# Fitting a nanobody to a cysteine rich repeat protein

A lone phenylalanine, the only one in its chain, sat on a loop between helices. It belonged to our target, a cysteine rich repeat protein from Sphingomonadales.

The target sequence: MSKKMLIMATSAMLLSAAPLAAQNTVREACMPDIRQYCSAELATFSRDKVRACLIKNIKKTSPACQQAAKARRDAERAKKMGS

The starting binder, a nanobody (VHH): AVQLQASGGGFVQPGGSLRLSCAASGFTIINYNMGWFRQAPGKEREFVSAIFDDTGKTHYADSVKGRFTISRDNSKNTVYLQMNSLRAEDTATYYCAALDIRPGGPNPAHIYWGQGTQVTVSS

The predicted pose of the binder on its target:
Amino acid sequence: MSKKMLIMATSAMLLSAAPLAAQNTVREACMPDIRQYCSAELATFSRDKVRACLIKNIKKTSPACQQAAKARRDAERAKKMGS
Amino acid sequence: AVQLQASGGGFVQPGGSLRLSCAASGFTIINYNMGWFRQAPGKEREFVSAIFDDTGKTHYADSVKGRFTISRDNSKNTVYLQMNSLRAEDTATYYCAALDIRPGGPNPAHIYWGQGTQVTVSS
Repeated sequence: MSKKMLIMATSAMLLSAAPLAAQNTVREACMPDIRQYCSAELATFSRDKVRACLIKNIKKTSPACQQAAKARRDAERAKKMGS
Repeated sequence: AVQLQASGGGFVQPGGSLRLSCAASGFTIINYNMGWFRQAPGKEREFVSAIFDDTGKTHYADSVKGRFTISRDNSKNTVYLQMNSLRAEDTATYYCAALDIRPGGPNPAHIYWGQGTQVTVSS
């Protein structure tokens, strides 16, 4: 049934997932989501307004964007704890 | 080298009109978000208007909606700001800017700024 669909191929299709190295910054990993959900804020060229909008909409963003945001939060927590 | 040249500023009475131009070189404006910003003495630089690269979608600050119109002429690689019904509070140095939004570019989300052009609205 699913063979043709290669839904998984896929998975390979998960090729569309950007390499983790390219997702080191929240802004870079989240740019597609920013263009979709935060276009008005992006238009102001304001990093603060875009970040606030992105945080407000984080649950609707792509897995790549959510992962980048979590990595930043975890890094900030570890730094604060002296880990 | 990326360059933005803003022009068209001047002195005008309240209610008057001006048209600013921003000629770009070193890149093609259709690939960038292009914007106008302004800064009055003693104030922070503020957003005025922008036009998006991929859709041509426009955005305006609330303070200028209905009075200002951003447009572009891709054949001249130029962005315009038509400013109508000018008020004293529109007095500022106006800047053109380009935001690189392309994924994987050398400096994603980098902002290129032009030199400002002065707009003075006074009786």

A script made each mutation on the best nanobody so far, the incumbent. Every structure and every shift in binding came from computation, with nothing measured at the bench. Residues are numbered sequentially along each chain, without an antibody numbering scheme.

## 1. p.Ala50Met

The first mutant lengthened Ala50, in the nanobody's CDR2 loop, to methionine. The starting design had no reliable placement on the target, so the alanine's contacts were unknown. Predicted binding was weaker than the incumbent's. The mutant could not be placed reliably either, leaving no contacts to explain the drop.

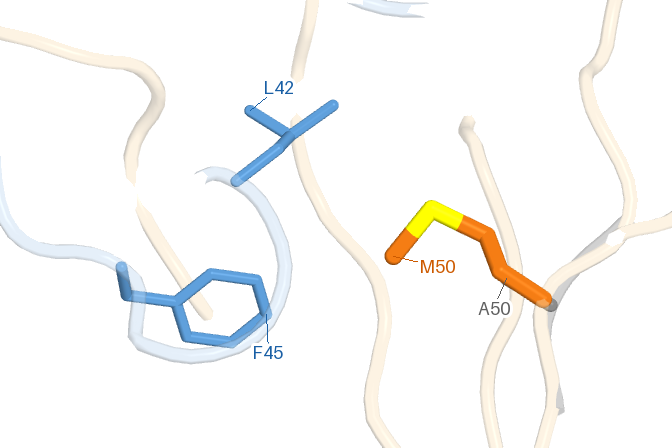
The p.Ala50Met site, with the old binder laid onto the new pose, the old side chain in gray, the new one in orange and target Leu42 and Phe45 in blue. Here and below, any dashes link polar atoms that lie close in one sampled model; the text counts only contacts that most of the models share.

## 2. p.Ala109Ser

Serine added a hydroxyl at Ala109 in CDR3, whose contacts were likewise unknown. I'd call this one a predicted winner, and it was carried forward. The complex now had a credible pose, with Ser109 hydrogen bonded to the target's Arg27. A hydroxyl can accept a hydrogen bond from arginine, which may have helped settle CDR3.

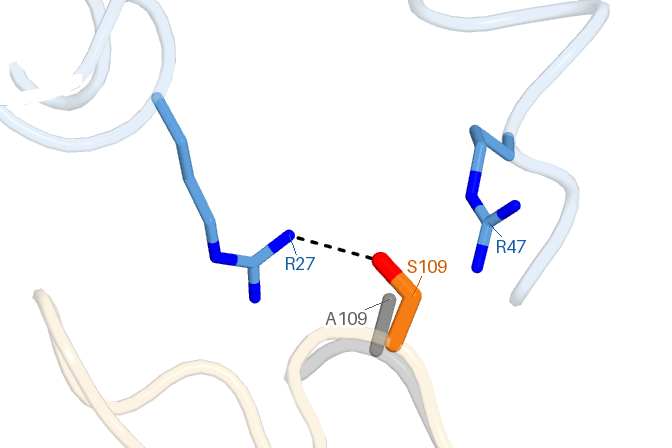
The p.Ala109Ser site with target Arg27 and Arg47, the old binder overlaid on the new pose.

## 3. p.Phe52Leu

Leucine replaced Phe52 in CDR2, which lay against the target's Ser39, Leu42 and Ala43. In the computed standings it matched the incumbent, and phenylalanine stayed. Leu52 still met target Ser39 and Ala43 but lost Leu42, suggesting that a smaller hydrophobic side chain could do much of the ring's work.

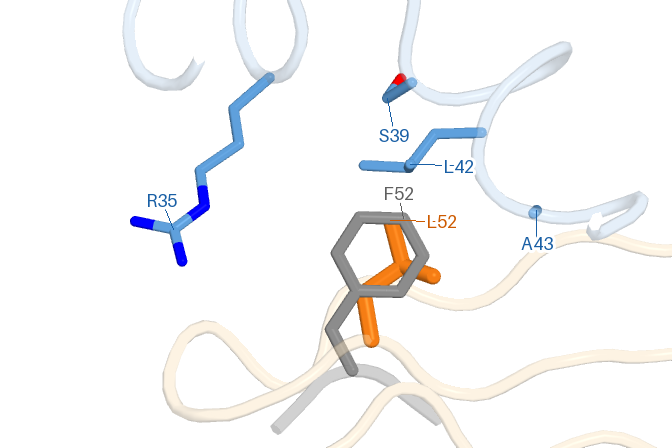
A view of p.Phe52Leu with target Arg35, Ser39, Leu42 and Ala43.

## 4. p.Asn33Ile

Asn33 in CDR1, which rested against the target's Phe45, became isoleucine. Modelled binding was far stronger, and this mutant became the incumbent. Ile33 kept that contact and also reached the target's Leu42. Trading a polar amide for a branched hydrocarbon probably suited these greasy neighbors, which offer an amide no side-chain hydrogen bonds.

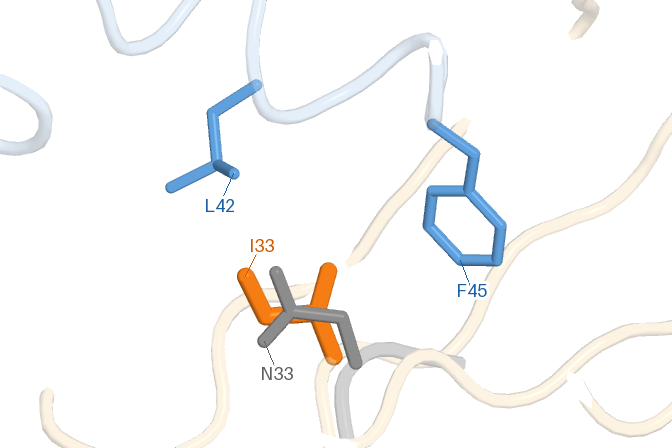
The p.Asn33Ile mutation beside target Leu42 and Phe45.

## 5. p.Ala97Leu

Ala97, at the base of CDR3, also touched the target's Phe45 and was enlarged to leucine. I'd call it a predicted loser by a wide margin. Leu97 still touched the ring and gained no other partner. The contacts did not explain the loss, though crowding was a plausible cause.

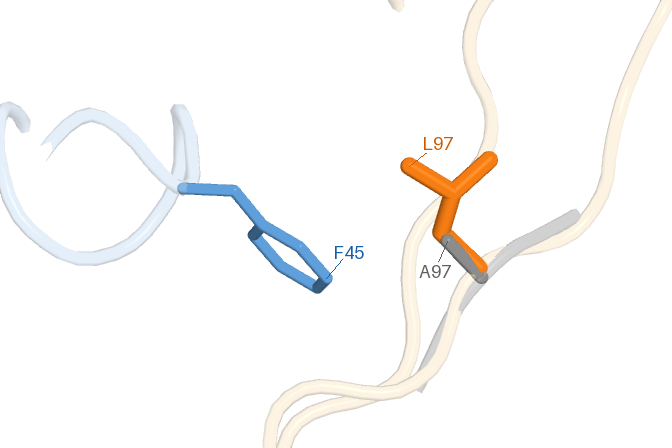
A close-up of p.Ala97Leu with target Phe45.

## 6. p.Asp53Asn

Asp53 in CDR2 formed a salt bridge with the target's Arg35, and asparagine removed its charge. The mutant outperformed the incumbent in the predictions and took its place.

Asn53 had no lasting contact with the target. Nearby, the nanobody's Phe52 gained target Arg35 while leaving Ala43, and its Lys57 formed a hydrogen bond to target Ser39. That rearrangement may have been worth more than the salt bridge.

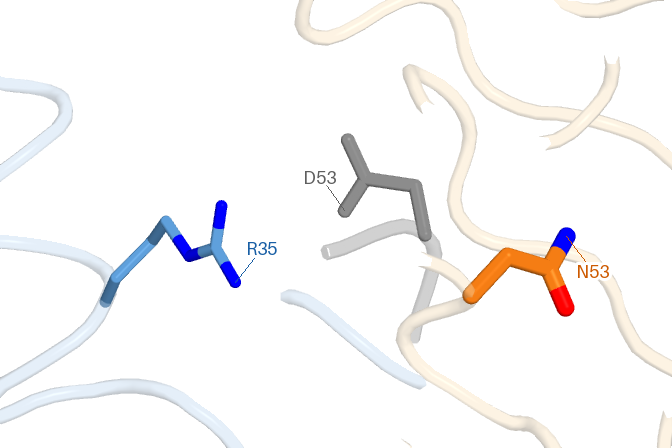
The p.Asp53Asn site alongside target Arg35.

## 7. p.Ile101Asp

Ile101 in CDR3, which leaned on the target's Met31, became aspartate. Binding strength was predicted to fall below the incumbent's. Asp101 stayed against the methionine and added a salt bridge to target Arg35, while the nanobody's Phe52 regained target Ala43. Stripping water from a carboxylate beside a hydrophobic residue may have cost more than these contacts returned.

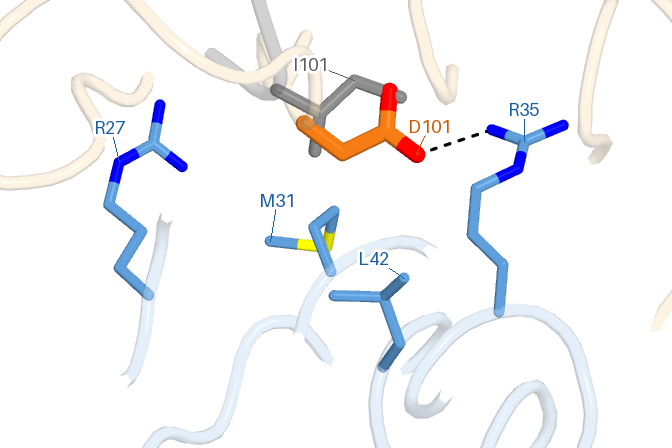
A view of p.Ile101Asp with target Arg27, Met31, Arg35 and Leu42.

## 8. p.Ile101Trp

The same isoleucine, still against the target's Met31, was next changed to tryptophan. I'd count this as a loss for modelled binding. Trp101 spread across the target's Arg27, Met31, Ile34 and Leu42, but touching more did not mean fitting better. Together with the aspartate result, this suggested a preference for a moderately sized hydrophobic residue.

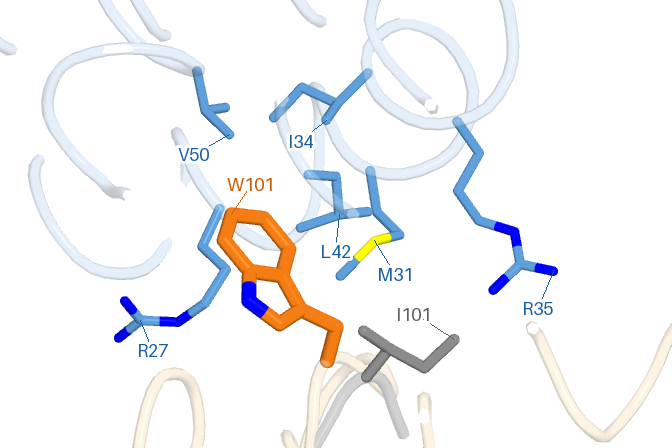
The p.Ile101Trp site among target Arg27, Met31, Ile34, Arg35, Leu42 and Val50.

## 9. p.Ala97Leu

Leucine was tried again at Ala97, beside the target's Phe45, now in a nanobody carrying Asn53. Its computed standing was below the incumbent's. Leu97 kept the ring contact, and the nanobody's Ser109 gained a backbone hydrogen bond with target Arg47. That bond apparently could not make up for the added bulk.

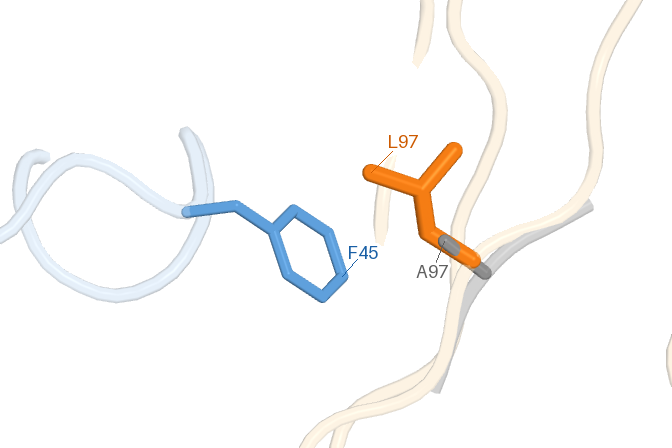
The p.Ala97Leu mutation next to target Phe45.

## 10. p.Ala50Tyr

Ala50 in CDR2, by now seen resting on the target's Ala43, was swapped for tyrosine. Predicted binding was far weaker than the incumbent's, and the nanobody no longer had a dependable pose. As with methionine earlier, the side chain was probably too large for the space.

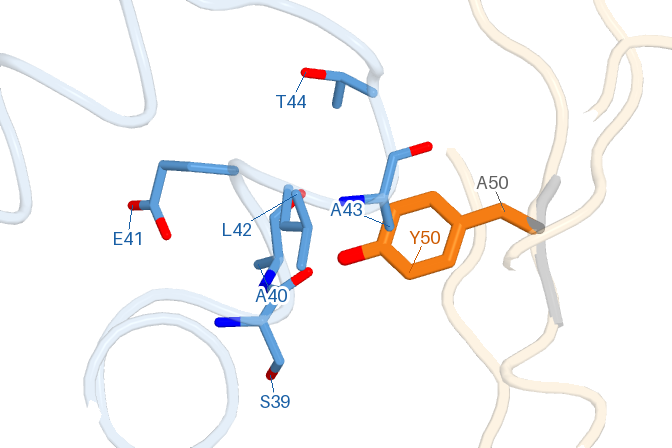
The p.Ala50Tyr mutant laid onto the earlier design's pose, with target residues Ser39 through Thr44.

## 11. p.Asp54Asn

Asp54 in CDR2, salt bridged to the target's Arg35, became neutral asparagine. I'd call this a loser for expected binding. Asn54 only grazed the arginine, which also lost the nanobody's Phe52 and met its Ile101 instead. With position 53 already neutral, the charge at 54 was probably harder to spare.

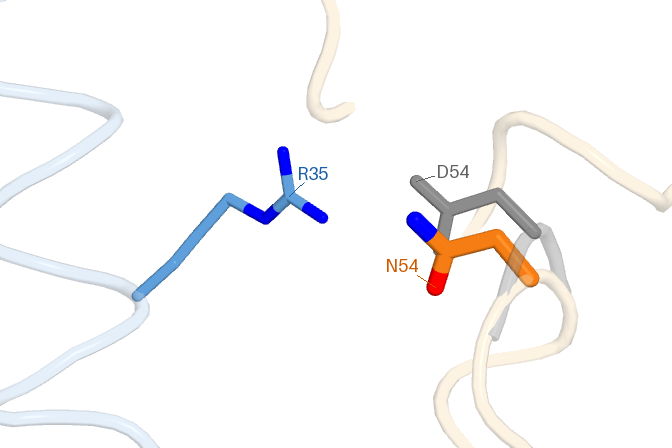
A close-up of p.Asp54Asn with target Arg35.

## 12. p.Ile111Asp

Aspartate replaced Ile111 in CDR3, another neighbor of the target's Phe45. In the predicted ranking it roughly tied with the incumbent, which stayed. Asp111 hardly reached the ring, so this particular contact seemed to contribute little.

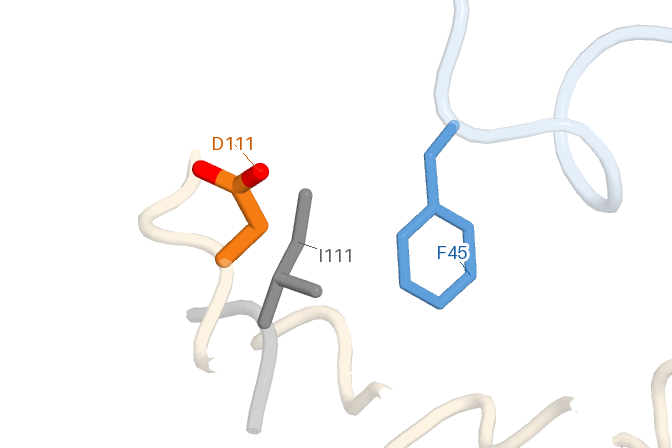
The p.Ile111Asp site beside target Phe45.

## 13. p.Asn107Ser

Asn107 in CDR3 lay along the target's Arg27 and was shortened to serine. Computed binding was about level with the incumbent's, and the mutation was not kept. Ser107 held the same contact, which apparently did not require an amide.

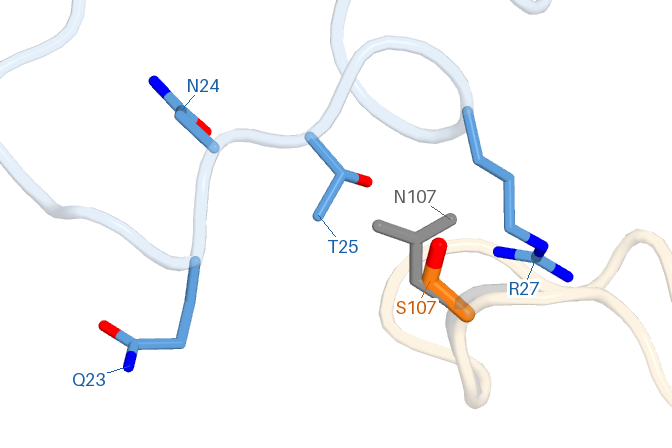
A view of p.Asn107Ser with target Gln23, Asn24, Thr25 and Arg27.

## 14. p.Ala97Thr

Ala97, against the target's Phe45, now became threonine, a smaller step up in size than leucine. I'd mark it as a predicted loss. Thr97 still met the ring, but the nanobody's framework residue Phe37 lost touch with target Thr44. Even a small branch may have nudged the surfaces apart, consistent with the leucine results.

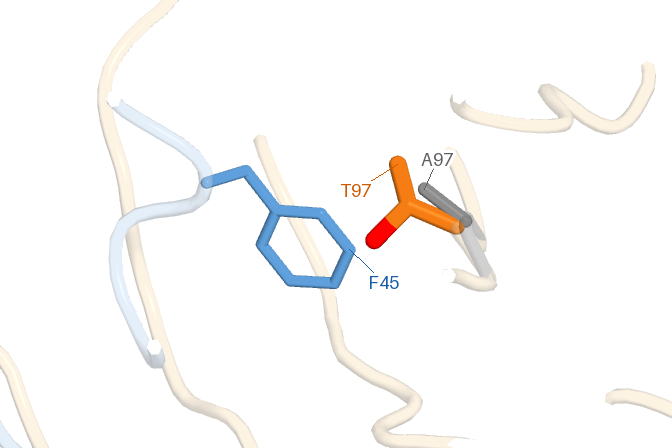
The p.Ala97Thr site with target Phe45, the old binder overlaid on the new pose.

## 15. p.His59Thr

Threonine replaced His59 in CDR2, which hydrogen bonded to the target's Ser39 and lay across Ser39, Ala40 and Ala43. The mutant was predicted to underperform the incumbent. Thr59 kept only target Ala43. It was probably too short to reproduce the ring's combination of surface coverage and hydrogen bonding.

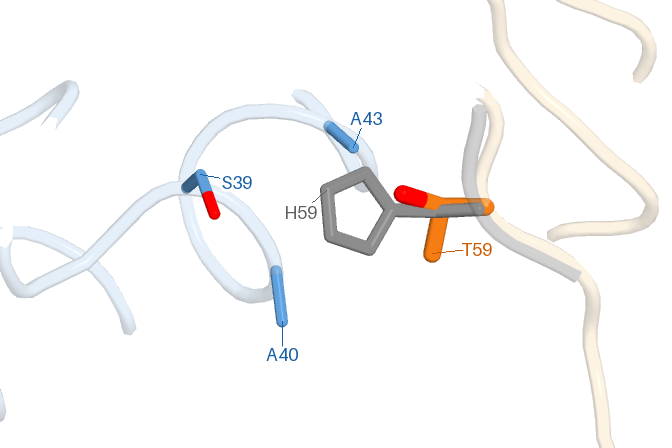
The p.His59Thr mutation with target Ser39, Ala40 and Ala43.

## 16. p.Ala50Val

Ala50, facing the target's Ala43, grew to valine. Modelled binding came out weaker than the incumbent's. Val50 retained that contact and also reached target Phe45. With methionine and tyrosine faring worse too, the likeliest reading was that little more than a methyl group fitted comfortably here.

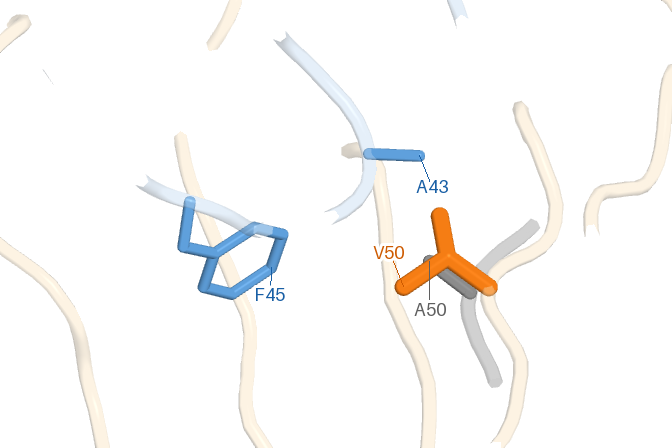
A close-up of p.Ala50Val with target Ala43 and Phe45.

## 17. p.Ile33Val

Ile33 in CDR1, touching the target's Leu42 and Phe45, was trimmed to valine. I'd call this neutral for predicted binding, and isoleucine stayed. Val33 kept target Phe45 but lost Leu42. The earlier gain over asparagine therefore probably owed more to hydrophobic character than to reaching the leucine.

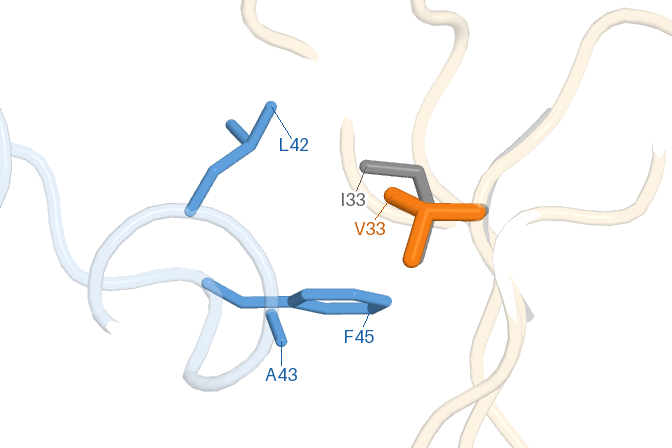
The p.Ile33Val site with target Leu42, Ala43 and Phe45.

## 18. p.Thr55Trp

Thr55 in CDR2, which just brushed the target's Arg35, became tryptophan. It trailed the incumbent in the computed standings.

Trp55 found no stable partner. The nanobody's Phe52 traded target Arg35 for Ala43, its Asn53 hydrogen bonded to that arginine, and its Arg102 lost a backbone hydrogen bond with target Arg27. The large ring may have unsettled the interface without adding anything itself.

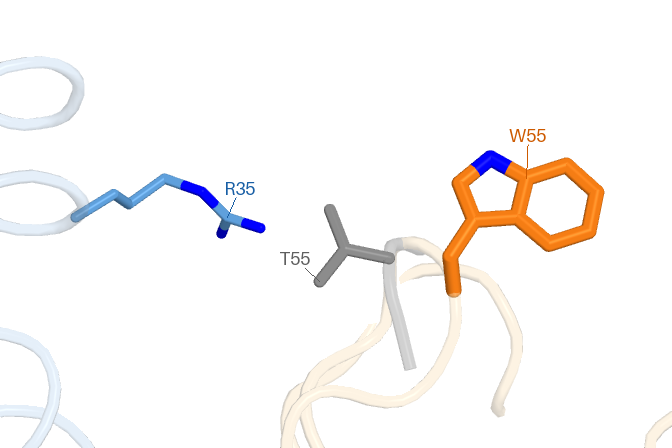
A view of p.Thr55Trp with target Arg35.

## 19. p.Asn107Asp

Aspartate put a negative charge at Asn107 in CDR3, which touched the target's Arg27. Predicted binding was about the same, so the incumbent stood. Asp107 lay against the arginine without forming a salt bridge. As serine had suggested, this position seemed tolerant of small polar residues.

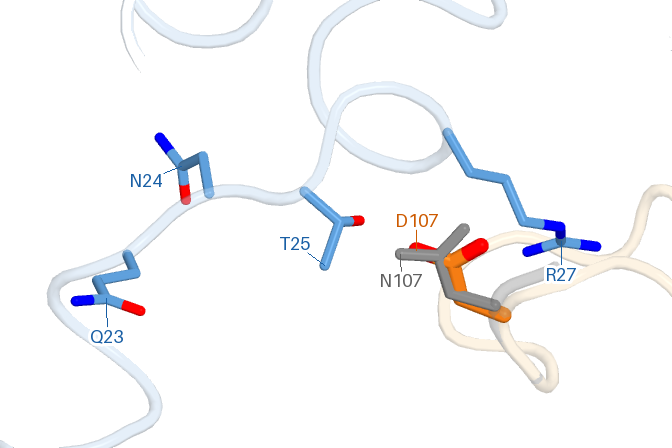
The p.Asn107Asp site with target Gln23, Asn24, Thr25 and Arg27.

## What this target wanted from a binder

The best design carried p.Asn33Ile, p.Asp53Asn and p.Ala109Ser. It had a confidently modelled interface and was predicted to bind far better than the start.

Its sequence: AVQLQASGGGFVQPGGSLRLSCAASGFTIINYIMGWFRQAPGKEREFVSAIFNDTGKTHYADSVKGRFTISRDNSKNTVYLQMNSLRAEDTATYYCAALDIRPGGPNPSHIYWGQGTQVTVSS

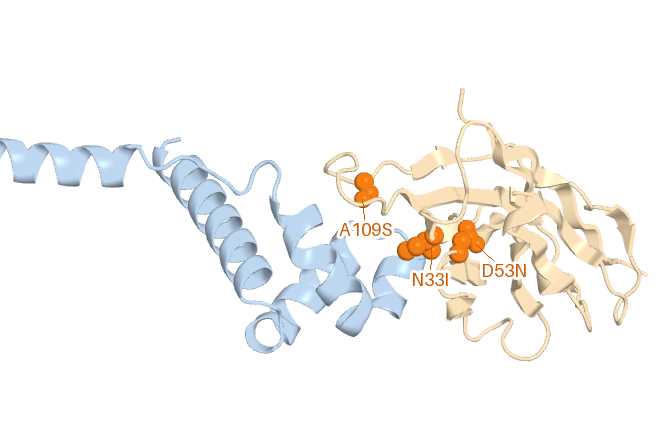
The whole final complex, with the target in pale blue, the nanobody in pale orange and the side chains changed from the start as orange spheres.

Around the target's Phe45 and neighboring Leu42, Ala43 and Thr44, the predictions favored a close hydrophobic fit. That meant isoleucine or valine at nanobody position 33 and alanine at 50 and 97, where every larger residue tried did worse. The nanobody's Phe37, Phe47 and Leu99 also lined this patch but were never varied, while its Ile111 was replaceable.

Along the target helix bearing Arg35 and Ser39, they favored phenylalanine or leucine at nanobody position 52, neutral asparagine at 53, acidic aspartate at 54 and histidine at 59. Threonine was preferred to tryptophan at 55.

In CDR3, they favored isoleucine at 101 against target Met31 and a serine hydroxyl at 109 for target Arg27. That arginine was also held by a salt bridge from the nanobody's Asp100 and by backbone hydrogen bonds along the loop, whereas position 107 accepted asparagine, serine or aspartate.

Above all, the predictions argued against adding bulk in close quarters, or adding a contact for its own sake. A new salt bridge or a broader footprint could still accompany weaker expected binding, so the side chains to favor were those whose size and polarity suited their surroundings.